Client: The target is a DUF4180 domain-containing protein from Bacteroidota.

Target sequence: MKIEAHNINDTNIAEVISEANVINKVEDGIDLLGNLYYQGFDRIIIYEKNITPVFFDLKTGIAGEILQKFSNYRVQLAIVGDFSKYNSKSLNNFIY

Starting binder: MRRRRGAVVFVAPEDDGRIVLRLVQLPDDSMSPEEVRRRVVEALANPDDGDAVELPADASPEEIQRALLALLRAASQ

Consultant: All structures and binding effects discussed here are computed, not measured.

Client: What does A12F+I64S+S76A do to the binder?

Consultant: It is predicted to bind better and becomes the template. In the binder's first strand, Phe12 rests against target Gln76, which alanine hardly reached. In its second helix, Ser64 gives up isoleucine's packing against target Gly64, Leu67 and Gln68, while Ala76 stays beside target Asn87. Closer strand contact may outweigh the lost packing, though no change is isolated.

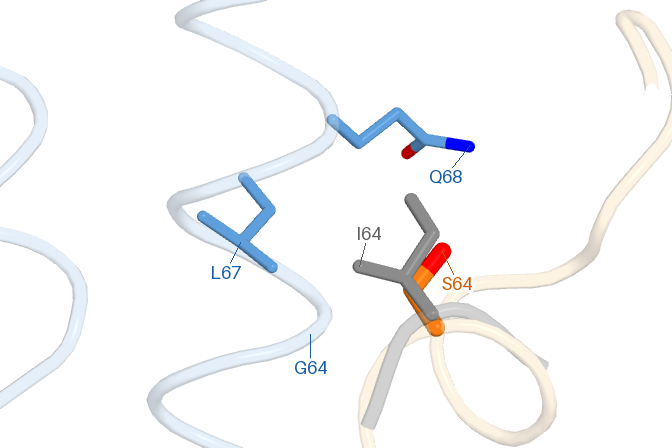
I64S near target Gly64, Leu67 and Gln68, with the old side chain gray, the new one orange and target residues blue. In every panel, a dashed line is a polar contact in that particular model; a bond that most other predictions lack is treated as absent in the text.

Client: And F12L+L21K+L26V?

Consultant: Predicted affinity is far lower, with no reliable placement on the target. Leu12 removes the ring beside target Gln76, and Lys21 puts a second-strand charge near hydrophobic target Leu67. Either could hurt. Binder loop position 26 had no consistent contact to lose.

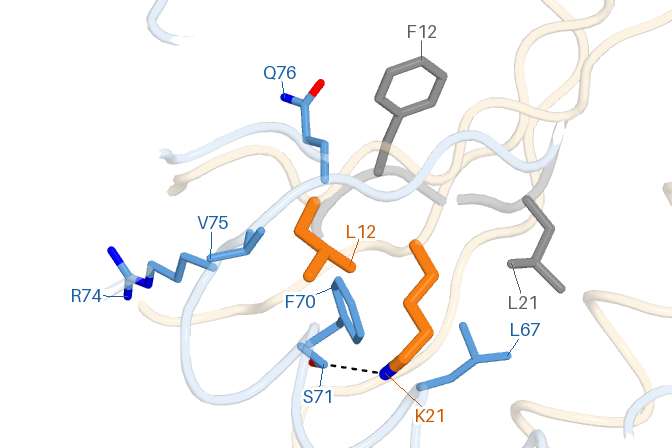
F12L and L21K with target Leu67, Phe70 and Gln76.

Client: What about A7R+R37G+Q65E?

Consultant: This ranks far lower, and its position is uncertain. Arginine may crowd the spot where binder Ala7 meets target Phe83. Gly37 removes the first helix's salt bridge to target Glu15. In the second helix, Gln65 hydrogen-bonds to the target backbone around Phe55 to Gly64, and glutamate lacks its donor group.

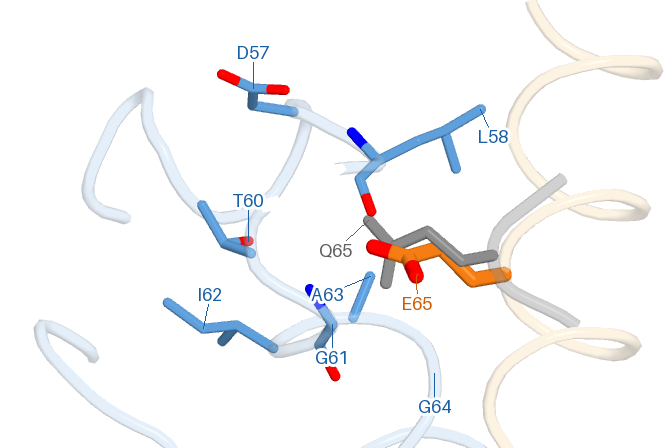
Q65E with target Asp57, Leu58 and Gly64.

Client: How does V9I+P13D+Q65N fare?

Consultant: It is predicted to bind much worse. Binder Pro13 nestled among target Ser71, Arg74, Val75 and Gln76, whereas aspartate finds no lasting partner. The strand pairing slips, with binder Val8 replacing position 9 opposite target Ile79. The shorter Asn65 bonds only to the backbone of target Leu58 and Gly64.

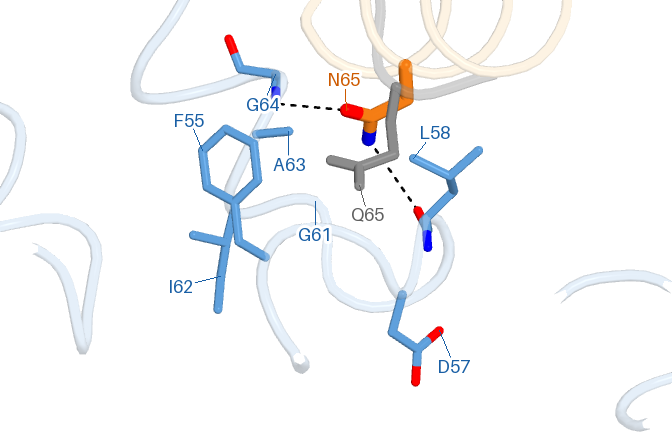
Q65N with target Leu58, Gly61 and Gly64.

Client: And V9I+F12H+Q65N+L69E?

Consultant: The variant ranks lower. Binder Ile9 keeps valine's pairing, and His12 adds a hydrogen bond to target Gln76. However, Asn65 again makes fewer backbone bonds, and Glu69 in the second helix loses leucine's contact with target Phe56. A charge probably suits that oily patch poorly.

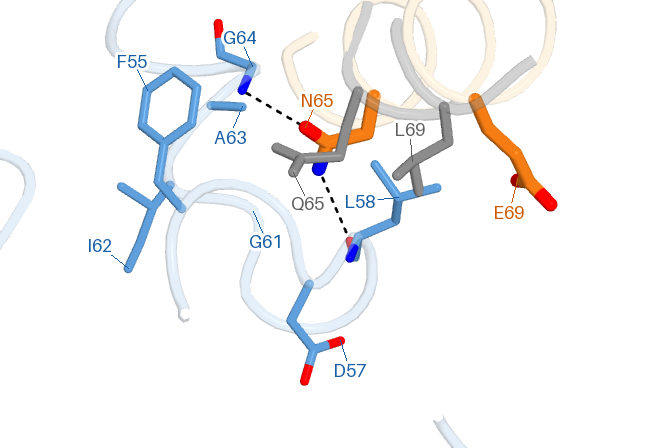
Q65N and L69E with target Phe55, Leu58 and Gly64.

Client: What happens with R4Y+V9W+L21A?

Consultant: Predicted affinity drops sharply, and no dependable complex emerges. Tyr4 removes a binder loop's salt bridge to target Asp82, and Ala21 shortens a side chain that only grazed target Leu67. Tryptophan may be too large for valine's place against target Phe83.

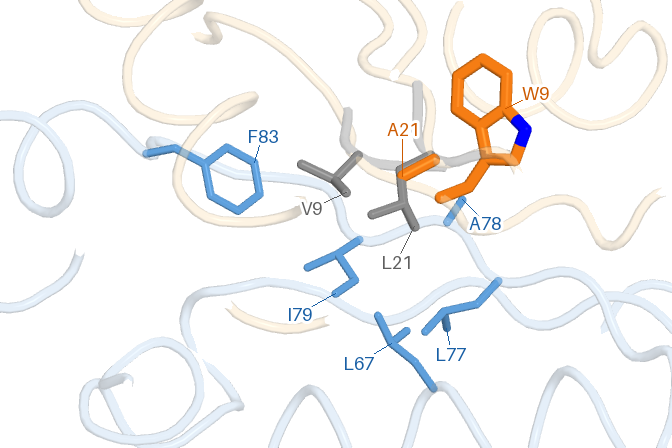
V9W and L21A, laid onto the earlier design's pose, with target Leu67, Ile79 and Phe83.

Client: How about V8I+A59Q+Q65E+L68M?

Consultant: It is predicted to bind worse. Binder Glu65 stays near target Leu58 but loses all of glutamine's backbone bonds, a plausible cause. Met68 trades target Phe56 for Phe55 and Leu67, Ile8 loses target Ala78, and loop residue Gln59 only brushes the surface.

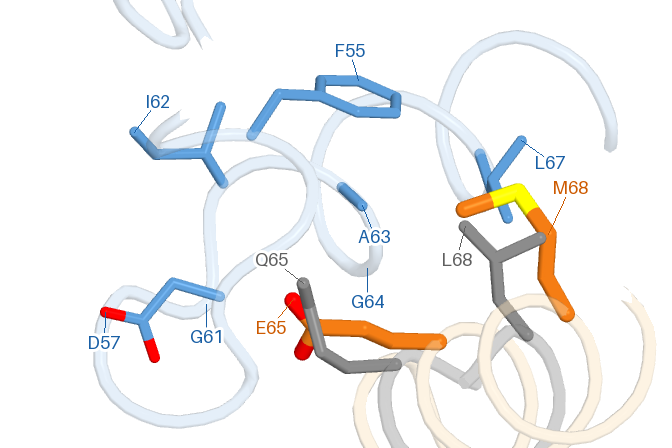
Q65E and L68M with target Phe55, Gly64 and Leu67.

Client: And V11L+P61A+Q65N?

Consultant: This ranks much lower, without a trustworthy pose. Leu11 enlarges a strand side chain facing target Leu67 and Leu77. Ala61 removes the second helix's proline, which lay against target Gly64, Glu65 and Gln68. Losing that ring while shortening binder residue 65 may loosen the helix's hold.

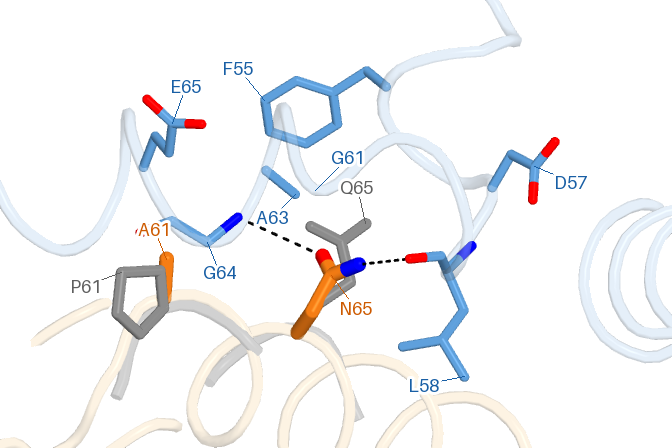
Q65N and P61A with target Leu58, Gly64 and Glu65.

Client: What does R5L+F10E+G17A+Q65H give?

Consultant: Predicted affinity is about the same, so the template stays. Binder His65 bonds to the backbone of target Phe56 and Gly64, perhaps partly replacing glutamine. The strand pairing shifts, with Glu10 now bonded to target Leu77 and Leu5 touching target Gly81. Ala17 loses glycine's faint contacts.

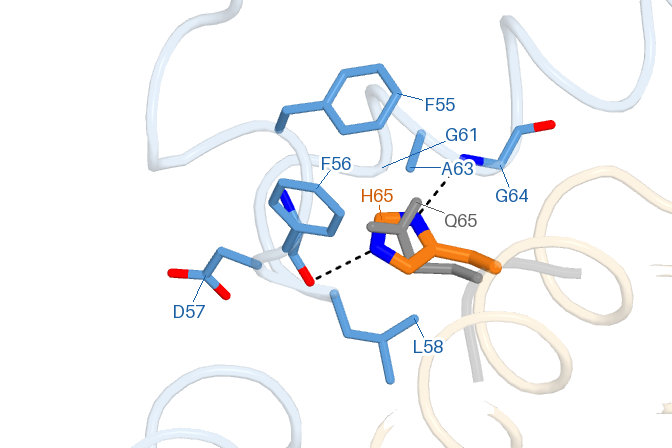
Q65H with target Phe56, Leu58 and Gly64.

Client: And G6P+V11L+A45I+L72V?

Consultant: It ranks higher and is the new template. On the first helix, Ile45 reaches target Ile8 and Ile13, where alanine had no stable contact, so added hydrophobic burial is a plausible contributor. Binder Leu11 keeps its backbone bond to target Leu77, and Val72 retains target Phe56, Phe83 and Tyr86. Pro6, like glycine, skims target Gly81.

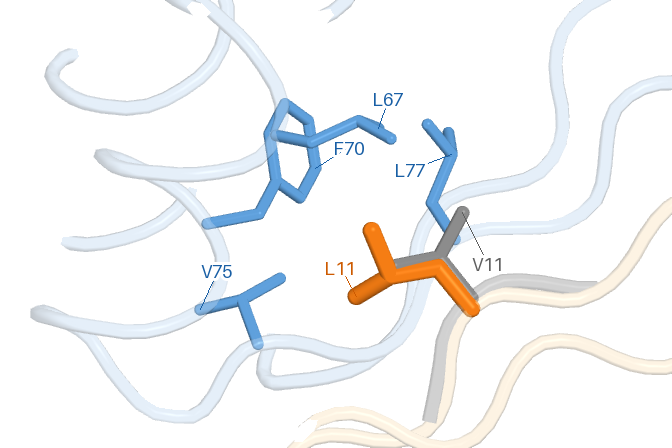
V11L with target Leu67, Phe70 and Leu77.

Client: What about F12V+P13A+V40A?

Consultant: Predicted affinity is far lower. Binder Val12 still meets target Gln76, but Ala13 loses target Val75 and Gln76, and Ala40 on the first helix scarcely reaches target Ile45 and Val80. The smaller side chains probably leave gaps.

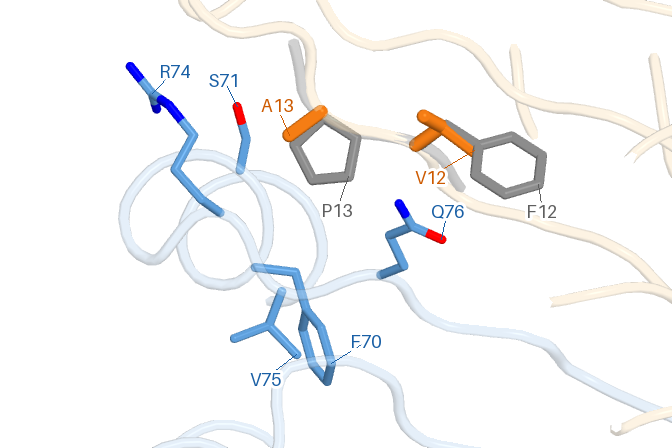
P13A and F12V with target Arg74, Val75 and Gln76.

Client: How does L11Y+D15Q+L44A+Q65W do?

Consultant: It ranks lower. Binder Tyr11 adds target Phe70, and Trp65 lies against target Phe55, Phe56 and Leu67, but without glutamine's backbone bonds. Ala44 on the first helix loses target Ile13 and Ala78, and Gln15 drops a loop hydrogen bond to target Arg74. The new aromatic contacts apparently cannot compensate.

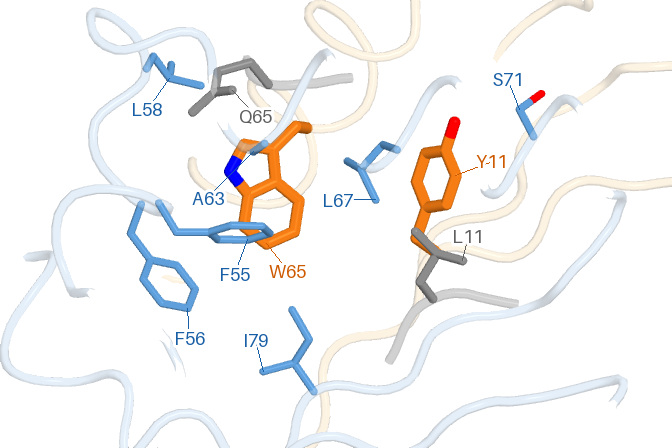
Q65W and L11Y, with the old binder laid onto the new pose, near target Phe55, Phe56 and Leu67.

Client: And V8P+L11V+Q65V+V72L?

Consultant: This is predicted to bind far worse. Binder Pro8 largely loses valine's contact with target Ala78 and Val80, and proline generally suits paired strands badly. Val65 has no side-chain group for hydrogen bonding. Val11 and Leu72 restore residues from an earlier template, making them less likely causes of so large a drop.

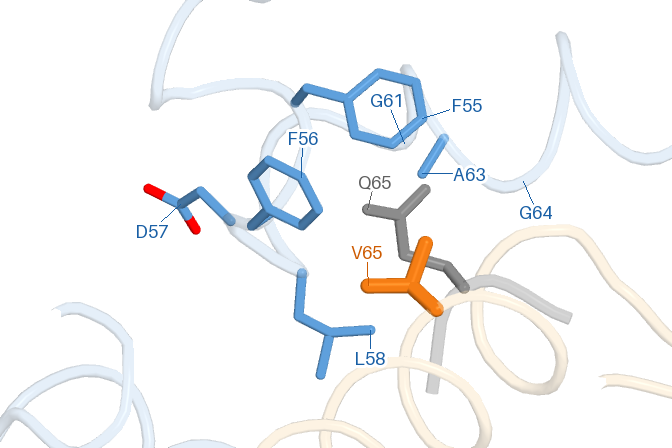
Q65V with target Phe56, Leu58 and Ala63.

Client: What comes of I19Q+Q65I+R73F+Q77L?

Consultant: It ranks far lower. Binder Ile65 touches target Leu58 and Ala63 but forfeits the backbone bonds, which may be the main cost. Phe73 on the second helix gains target Tyr86, Asn87, Ser88 and Leu91 without rescuing the variant. Gln19 keeps target Ser71, and terminal Leu77 has no regular partner.

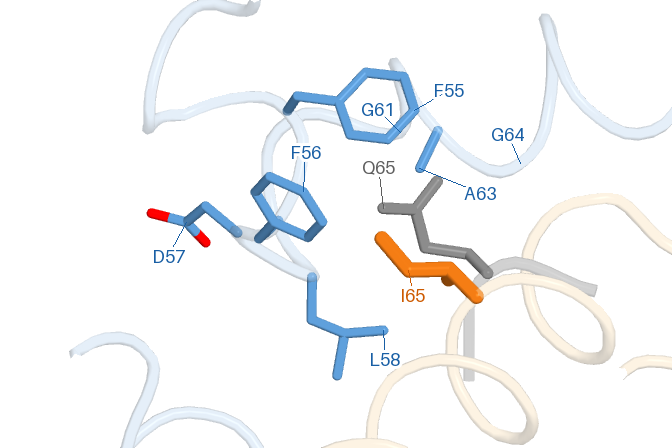
Q65I with target Phe56, Leu58 and Ala63.

Client: And V8I+D15G+R37I+V72F?

Consultant: Predicted affinity is lower. Binder Ile37 touches target Glu15 and Ile45 but cannot form arginine's salt bridge. Ile8 again loses target Ala78, while Gly15 preserves the backbone bond to target Arg74. Phe72 loses target Tyr86, and its bulk may shift the helix, since Gln65 also sheds some bonds.

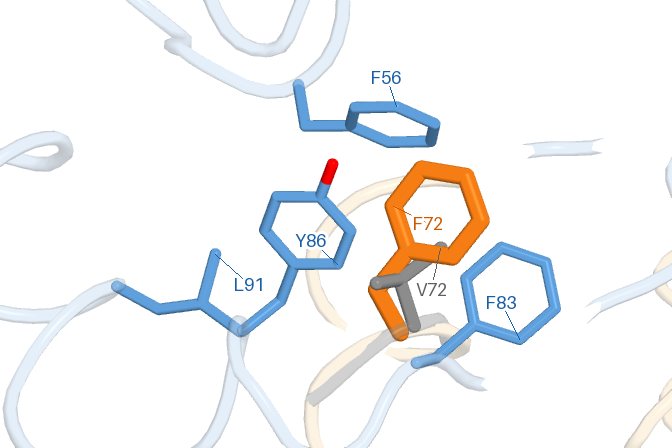
V72F with target Phe56, Phe83 and Tyr86.

Client: What about V9I+Q65N+L68F?

Consultant: It is predicted to bind better and becomes the template. Binder Phe68 keeps leucine's contacts with target Phe56 and Leu67 and adds Phe55, Ala63 and Ile79. Ile9 preserves the strand pairing, and Asn65 bonds to target Leu58 and Gly64. Those two changes also appeared in lower-ranking variants, so the ring filling a hydrophobic pocket is the likeliest explanation, although it is never tested alone.

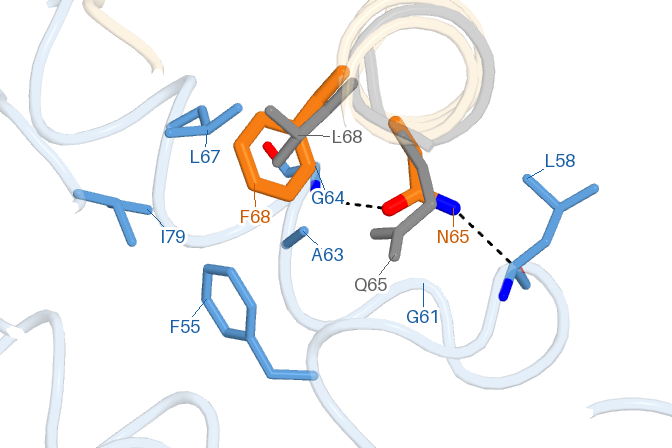
Q65N and L68F with target Phe55, Leu67 and Ile79.

Client: And R4P+E14Q+L69I?

Consultant: The ranking is essentially unchanged, and the template stays. Binder Ile69 covers target Phe56 and Leu58 as leucine did. Gln14 keeps the bond to target Arg74, which uses the binder's backbone. Pro4 replaces an arginine that is only marginally in contact in this template.

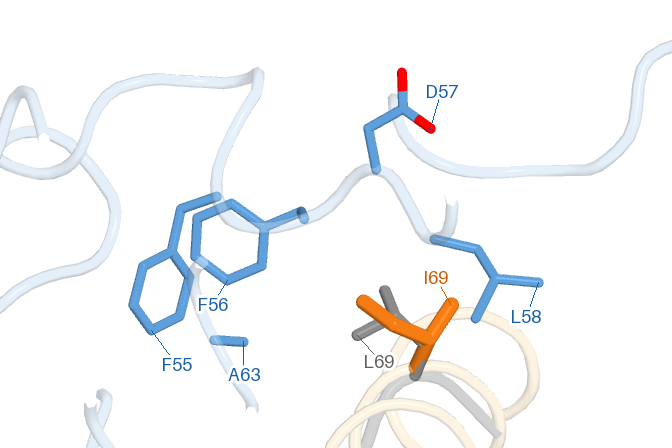
L69I with target Phe56 and Leu58.

Client: How does L11V+N65V+F68I+A75R fare?

Consultant: Predicted affinity is much lower. Binder Ile68 loses target Phe55, Ala63 and Ile79, and Val65 loses the backbone bonds, probably weakening the second helix's hold. Arg75 gives up alanine's contact with target Phe83, while Val11 keeps the strand paired.

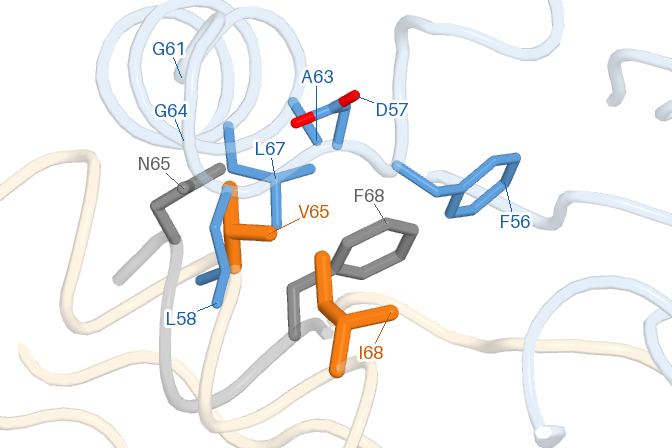
N65V and F68I with target Leu58, Gly64 and Leu67.

Client: Which design is best overall?

Consultant: The one carrying A12F+I64S+S76A, G6P+V11L+A45I+L72V and V9I+Q65N+L68F. It ranks far above the start, with a confidently predicted interface.

Final binder: MRRRRPAVIFLFPEDDGRIVLRLVQLPDDSMSPEEVRRRVVEALINPDDGDAVELPADASPEESNRAFLALVRAAAQ

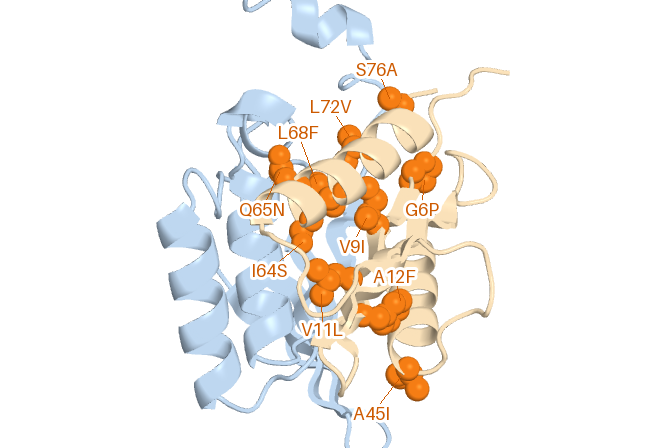
The whole final complex, target pale blue and binder pale orange, with side chains that differ from the start as orange spheres.

Client: What does this target want from a binder?

Consultant: The predictions favor a strand supported by two helices, though grouped changes leave each preference an inference. Binder positions 7, 9 and 11 pair with the backbone of target Gly81, Ile79 and Leu77. The favored strand has alanine at 7, moderate aliphatic residues at 8, 9 and 11, phenylalanine at 12 and proline at 13.

On the first helix, they favor Arg37 opposite target Glu15, with hydrophobic Val40, Leu44 and Ile45 covering the neighboring surface. On the second, they favor Pro61, a hydrogen-bond donor at 65, Phe68 in the pocket by target Phe55 and Ile79, leucine or isoleucine at 69, and compact residues at 72 and 75.

They disfavor glutamate or hydrophobic residues at 65, charge at 69, proline at 8, great bulk at 7 or 9, and trimming binder positions 13, 40 or 44 to alanine.